# A minibinder for the copper chaperone PCu(A)C

The target is the copper chaperone PCu(A)C from Xanthomonadaceae.

Target sequence: MNASRLLLGSFLFALASAASAATACAPTIDKPWVRSAPPGAKSLAGYLVLRNGCDAPVTVVDVESLDFGMPMIHRTVEEGGVSRMRPAGKLEVPPGGELRFEPGGLHLMLMRPLRPLADGDVARVRLVLADGRRVFAEFPVRRAAP

Starting binder sequence: QSEEGMSEGELEARLSRLLREAPMIAMLGDSEELARQYMERVEEAIRVARRLGEDDLAATAEERLADARARRAQ

Structure prediction before any mutation:
């Protein structure tokens, strides 16, 4: 009788192990866009919502793009009544949480466009996670938020 | 080639090549050799940008270089 209880326990444990499909889960980029700027602008601002629908936290550590020479993640901070931009550092998104990039807050500073990017064009951008995964999206260039 | 003997046009062309190459290297992977190649391009881009008076670009490149160095030190 004790052997049957051990077998049932092992079966349940094996089923829990098979549920590790959650390791395939990845965060998603929602509402990506880049604000258009006059011709000759040295940088563009990018915005998005990073949604973590997974069971584990994710951490954003960098941004990459073939469309910009020096992309960075910056945040706007208030210092003595003046808005300043600072490197954002590591950005953790808890399980089920989100991270919003919006005007006046977090943003992508997409410095030195390597090709023309005007209203109606599309920039190609990916976020780098601390575990080495990349999350890609196409960012429409627009005058205002989608 | 030495930056000291270059015209403004030659410096601009070199900066453009460095800024195209650096993101390509970054996107190839995270190996020690690729990180070294990336940082070499960014270091030269900083010097060339300063020569061209592109100080905001140079400052941004310095931030990226510091971040790359910090990640390697871990």

All structures and changes in binding described here are computed predictions, not measurements.

## Helices 1 and 3 against the target's strands and loops

The first candidate carries Asp56Tyr in binder helix 3, where the aspartate only grazes target Met111. It ranks far below the starting design and has no reliable predicted placement. The bulky ring may not fit, though the original contact explains little.

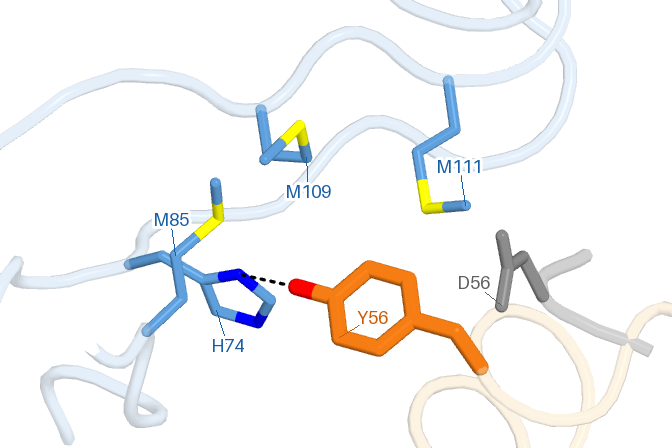
Asp56Tyr near target Met109 and Met111, with the old side chain gray, the new one orange and target residues blue. In every panel, a dashed line is a polar contact in that particular model; some don't hold up in repeat predictions, and the text doesn't count them.

The next candidate combines Met24Leu and Arg64Val. In helix 1, Met24 rests on target Leu66. In helix 3, Arg64 forms a salt bridge with target Asp62, lies against target Met70 and Met72, and hydrogen-bonds to the backbone of target Pro71. The predicted effect is strongly negative, with no dependable bound arrangement. Valine lacks arginine's charge and reach, a plausible cause, but either substitution could contribute.

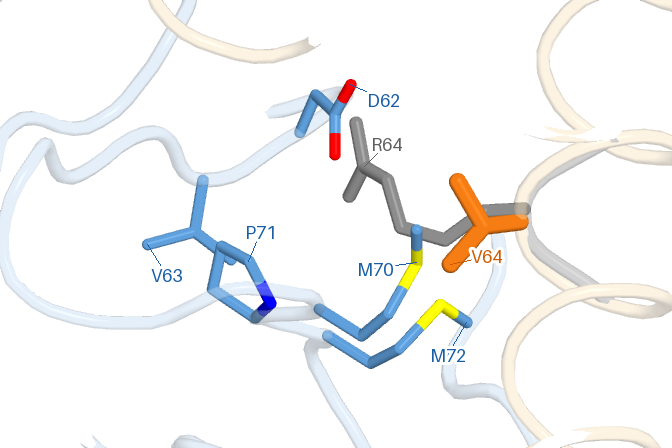
Arg64Val, overlaid on the earlier pose, near target Asp62, Met70, Pro71 and Met72.

Arg64Ser replaces the same arginine, now alongside Glu63Phe. Binder Glu63 touches target Met72 and Pro87 and hydrogen-bonds to target His74. This pair scores far below the start, which remains the best design so far. Its placement is uncertain, perhaps because two neighboring polar interactions are removed together.

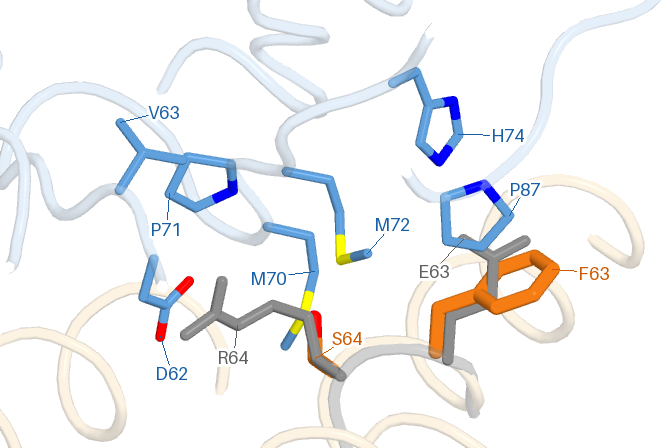
Glu63Phe and Arg64Ser, overlaid on the earlier pose, near target Asp62, Met72, His74 and Pro87.

## Around target Met70 and the neighboring loops

Leu19Met and Arg20Ala come together in helix 1. Leu19 contacts target Gly69, Met70 and Arg112, while Arg20 leans on target Leu114. The candidate is expected to be a stronger binder, and both substitutions are carried forward.

Met19 keeps the same partners, and Ala20 hardly reaches target Leu114. Binder Leu15 now meets target Arg112 and binder Pro23 meets target Gly69, while binder Leu57 loses target Met70. A flexible methionine and a smaller, uncharged neighbor may help the helix settle beside the positive target Arg112, although their effects cannot be separated.

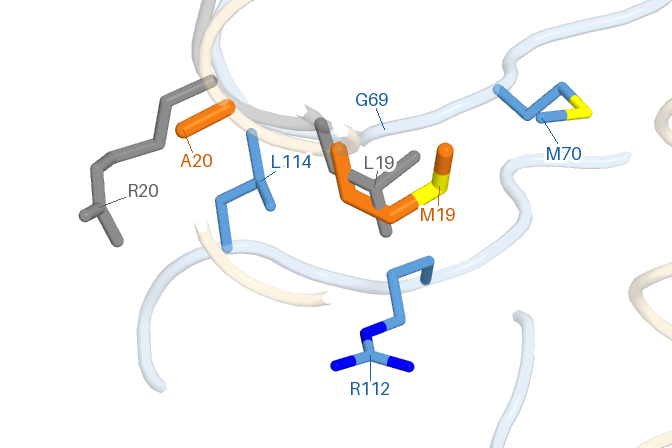
Leu19Met and Arg20Ala with target Gly69, Met70, Arg112 and Leu114.

Val42Leu alters a helix 2 residue that touches target Met70 in the starting design but has no consistent partner in the best design so far. It is computed to be highly unfavorable. Leu42 does reach target Met70, as does binder Leu57, and binder Arg64 regains its hydrogen bond to target Pro71. These gains do not explain the drop; the larger side chain may strain the binder's own packing.

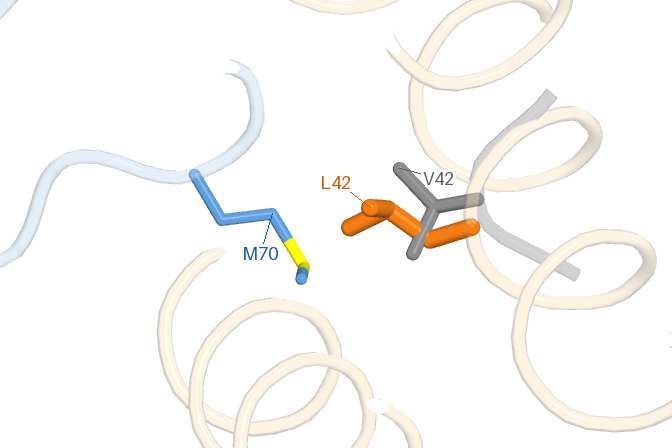
Val42Leu beside target Met70.

Met27Leu changes a helix 1 residue that lies across target Glu64, Ser65, Leu66 and Arg126, with a backbone hydrogen bond to that arginine. The candidate ranks lower. Leucine retains everything except the contact with target Ser65, suggesting that the longer, unbranched methionine covers this patch better.

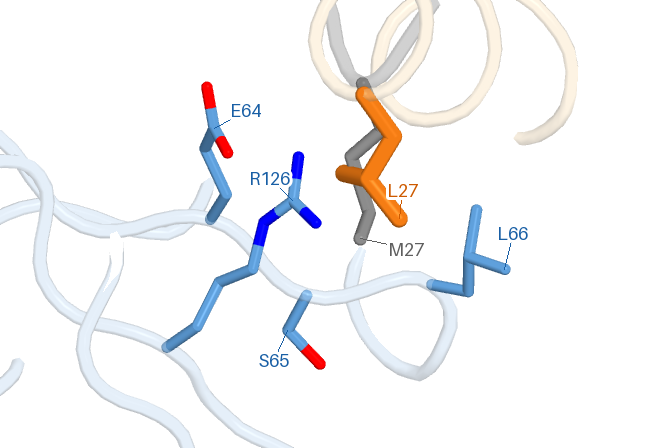
Met27Leu with target Glu64, Ser65, Leu66 and Arg126.

## Around target Met111 and Arg112

Glu12Lys reverses the charge of a helix 1 residue that forms a salt bridge with target Arg112. The predicted effect is roughly neutral, and Glu12 stays. Lysine finds no lasting partner, so this salt bridge seems to add little, as is common for ion pairs exposed to water.

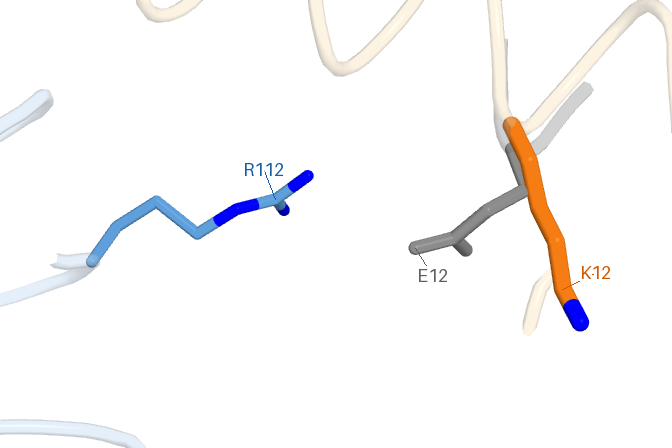
Glu12Lys near target Arg112.

In helix 3, Leu57Met replaces a leucine resting on target Met111. The candidate is expected to be a much weaker binder. Met57 keeps that contact and adds target Arg112, so lost contacts are not the explanation. Leucine's particular shape may matter here.

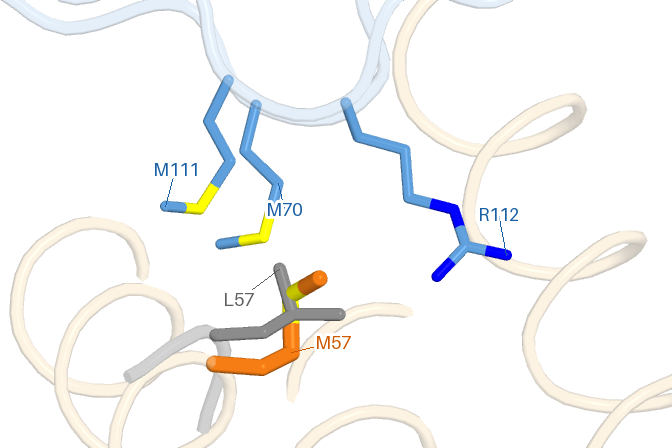
Leu57Met with target Met70, Met111 and Arg112.

Leu15Arg changes the helix 1 leucine that lies against target Arg112. It scores far below the best design so far, and no convincing complex emerges. A likely reason is that a nonpolar contact gives way to a longer side chain that repels the target arginine.

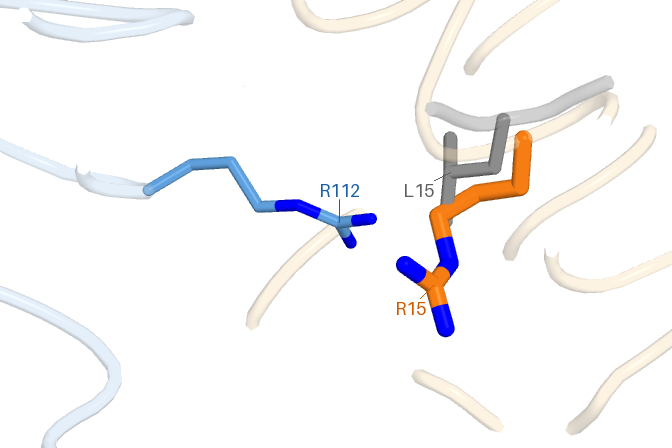
Leu15Arg, overlaid on the earlier pose, beside target Arg112.

## Along the target from Asp62 to His74

Glu63Gln removes the charge from the binder glutamate that touches target Met72 and Pro87 and hydrogen-bonds to target His74. The substitution is computed to be unfavorable. Glutamine loses the hydrogen bond and only brushes the other two residues, although binder Arg64 recovers its bond to target Pro71. The carboxylate may be the better partner for histidine, holding the side chain in place.

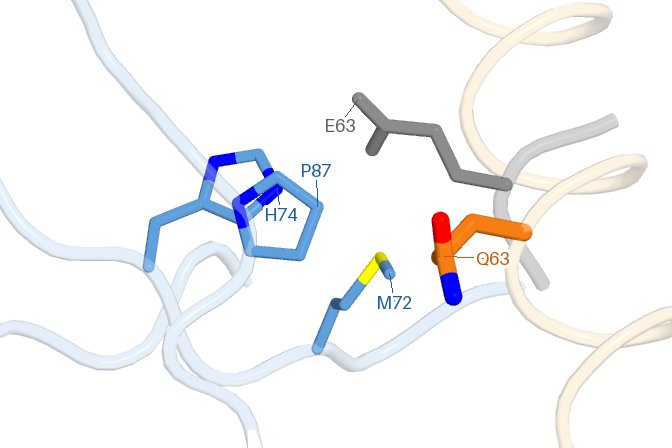
Glu63Gln with target Met72, His74 and Pro87.

Pro23Tyr replaces the helix 1 proline sitting on target Gly69. The predicted effect is large and negative, leaving the binder's position unresolved. Glycine permits a close approach to the target backbone, which probably leaves no room for an aromatic ring.

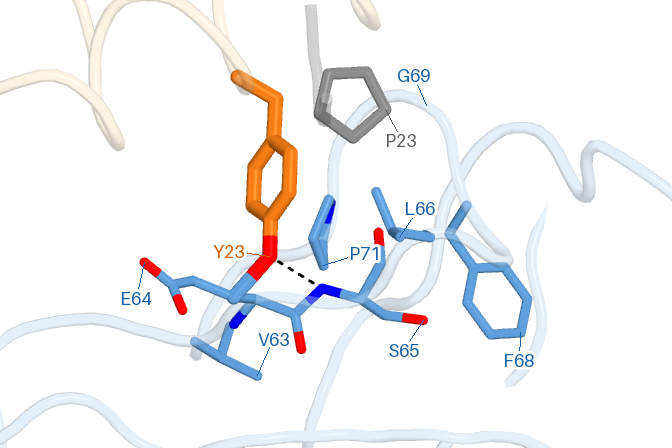
Pro23Tyr near target Leu66, Phe68, Gly69 and Pro71.

Arg64Leu changes only the binder arginine that pairs with target Asp62 and lies on target Met70 and Met72. This candidate ranks far lower and cannot be placed reliably. Leucine could offer nonpolar contact but no salt bridge. Consistent with the valine and serine candidates, the site appears to need length and positive charge.

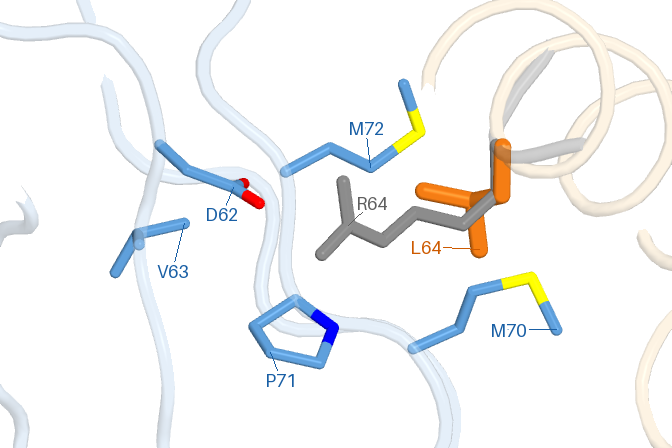
Arg64Leu, overlaid on the earlier pose, with target Asp62, Met70 and Met72.

Asp67Glu lengthens a helix 3 residue that has no persistent target contact. It scores above the best design so far and is kept. Glu67 lies near target Asp62, a like charge, so the contacts do not account for the gain. Glutamate's greater tendency to form helices is one possibility.

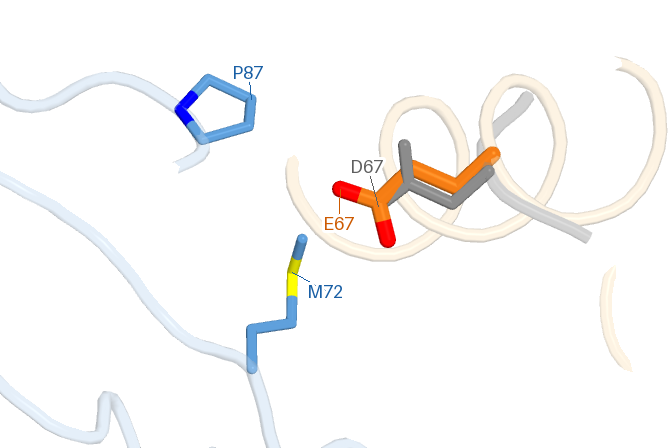
Asp67Glu with target Met72 and Pro87.

## The methionine patch and its charged borders

Leu15Phe puts an aromatic ring where the binder leucine meets target Arg112. Much weaker binding is predicted, with no trustworthy placement. Since arginine also fares poorly at position 15, the limit may involve size and shape as well as charge.

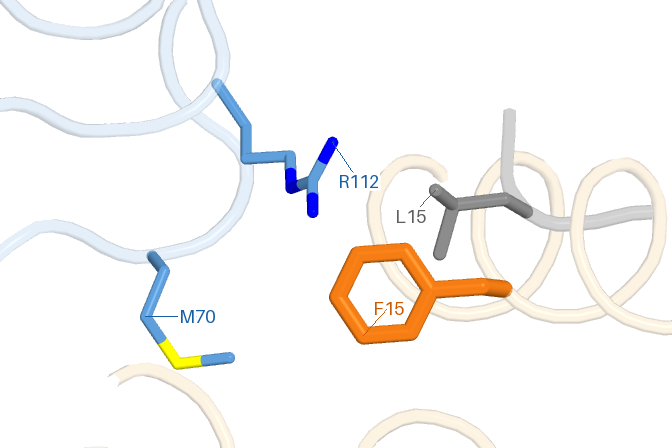
Leu15Phe near target Met70 and Arg112.

Leu57Ile moves the branch point of the side chain touching target Met111. The candidate ranks far lower, and its bound arrangement is uncertain. Isoleucine branches next to the backbone and methionine does not branch at all, so both results suggest a need for leucine's geometry.

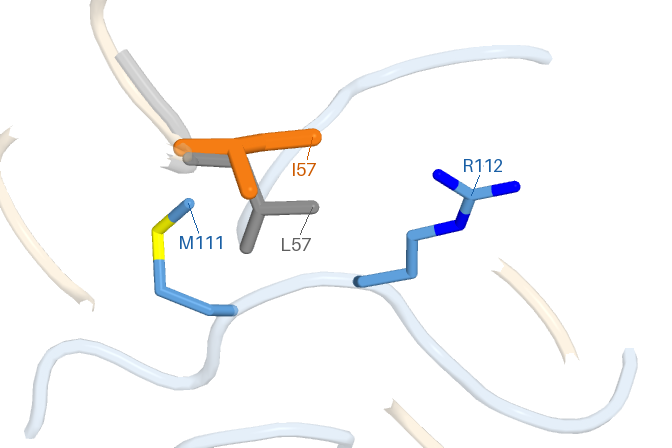
Leu57Ile near target Met111 and Arg112.

Glu12Asp and Glu67Arg are made together. Binder Glu12 pairs with target Arg112, and binder Glu67 sits close to target Asp62. The combination is computed to be strongly unfavorable.

Asp12 keeps its salt bridge and Arg67 forms one with target Asp62, but the binder shifts. Its Leu57 gains target Met70 and its Arg64 bonds to target Pro71, while its Pro23, Met24 and Met27 lose target Gly69, Leu66 and Glu64, respectively. The new ion pair may draw helix 3 in at the expense of helix 1, though neither substitution is tested alone.

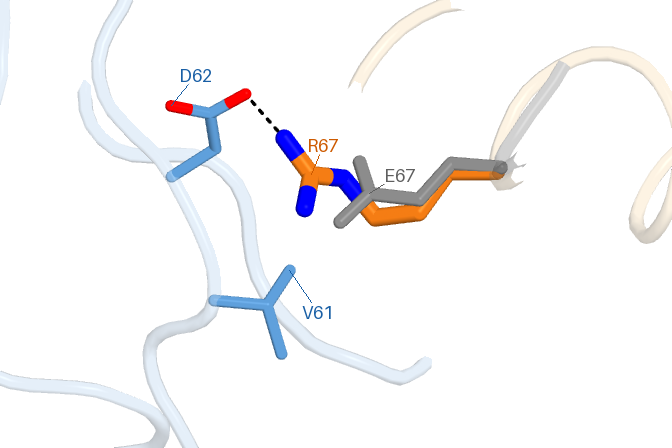
Glu67Arg near target Val61 and Asp62, with the old binder overlaid on the new pose.

Ala22Ile enlarges a helix 1 residue that just skims target Gly69. The predicted effect is positive, and the substitution is retained. Ile22 now rests on target Met70, as do binder Val42 and Leu57, while binder Glu12 loses its salt bridge to target Arg112. Isoleucine probably completes a nonpolar pocket around the methionine, at the price of an ion pair that already seems dispensable.

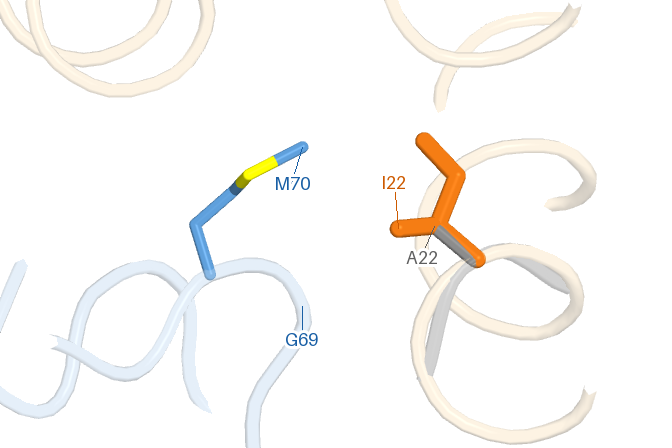
Ala22Ile with target Gly69 and Met70.

## The whole interface

The best design overall carries Leu19Met, Arg20Ala, Ala22Ile and Asp67Glu. It ranks far above the start, and its interface is predicted with confidence.

Final binder sequence: QSEEGMSEGELEARLSRLMAEIPMIAMLGDSEELARQYMERVEEAIRVARRLGEDDLAATAEERLAEARARRAQ

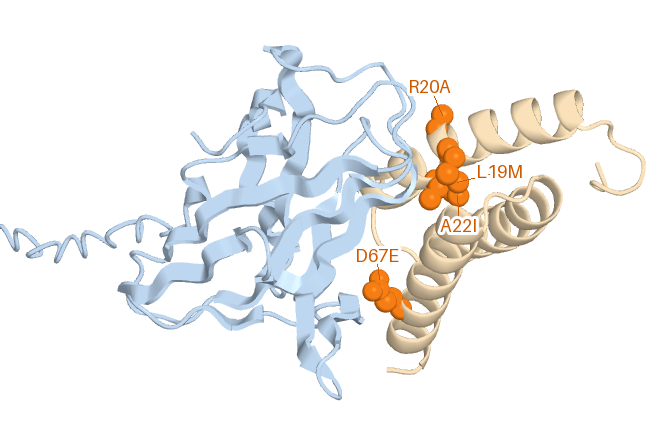
The final complex, with the target pale blue, the binder pale orange and side chains that differ from the start as orange spheres.

The predictions favor a closely fitted nonpolar surface over the target's methionines. Binder Met19, Ile22, Val42, Leu57, Thr60 and Ala61 surround target Met70, and Thr60 also reaches target Met72, Met109 and Met111. Among the side chains tried, the binder does best with isoleucine at 22, valine at 42 and leucine at 57. Along the target's loops, the preferred binder residues are leucine at 15, compact proline at 23 and flexible methionine at 27. Met19 and Ala20 are supported only as a pair.

Among polar residues, the predictions favor binder Arg64 facing target Asp62 and binder Glu63 facing target His74. They also prefer glutamate to aspartate at binder position 67, for unclear reasons, and tolerate a charge reversal at 12.

They disfavor aromatic rings at binder positions 15, 23 and 56, and short uncharged side chains at 64. They also caution against judging a substitution by the contacts it adds, since several candidates gain contacts and still rank far lower.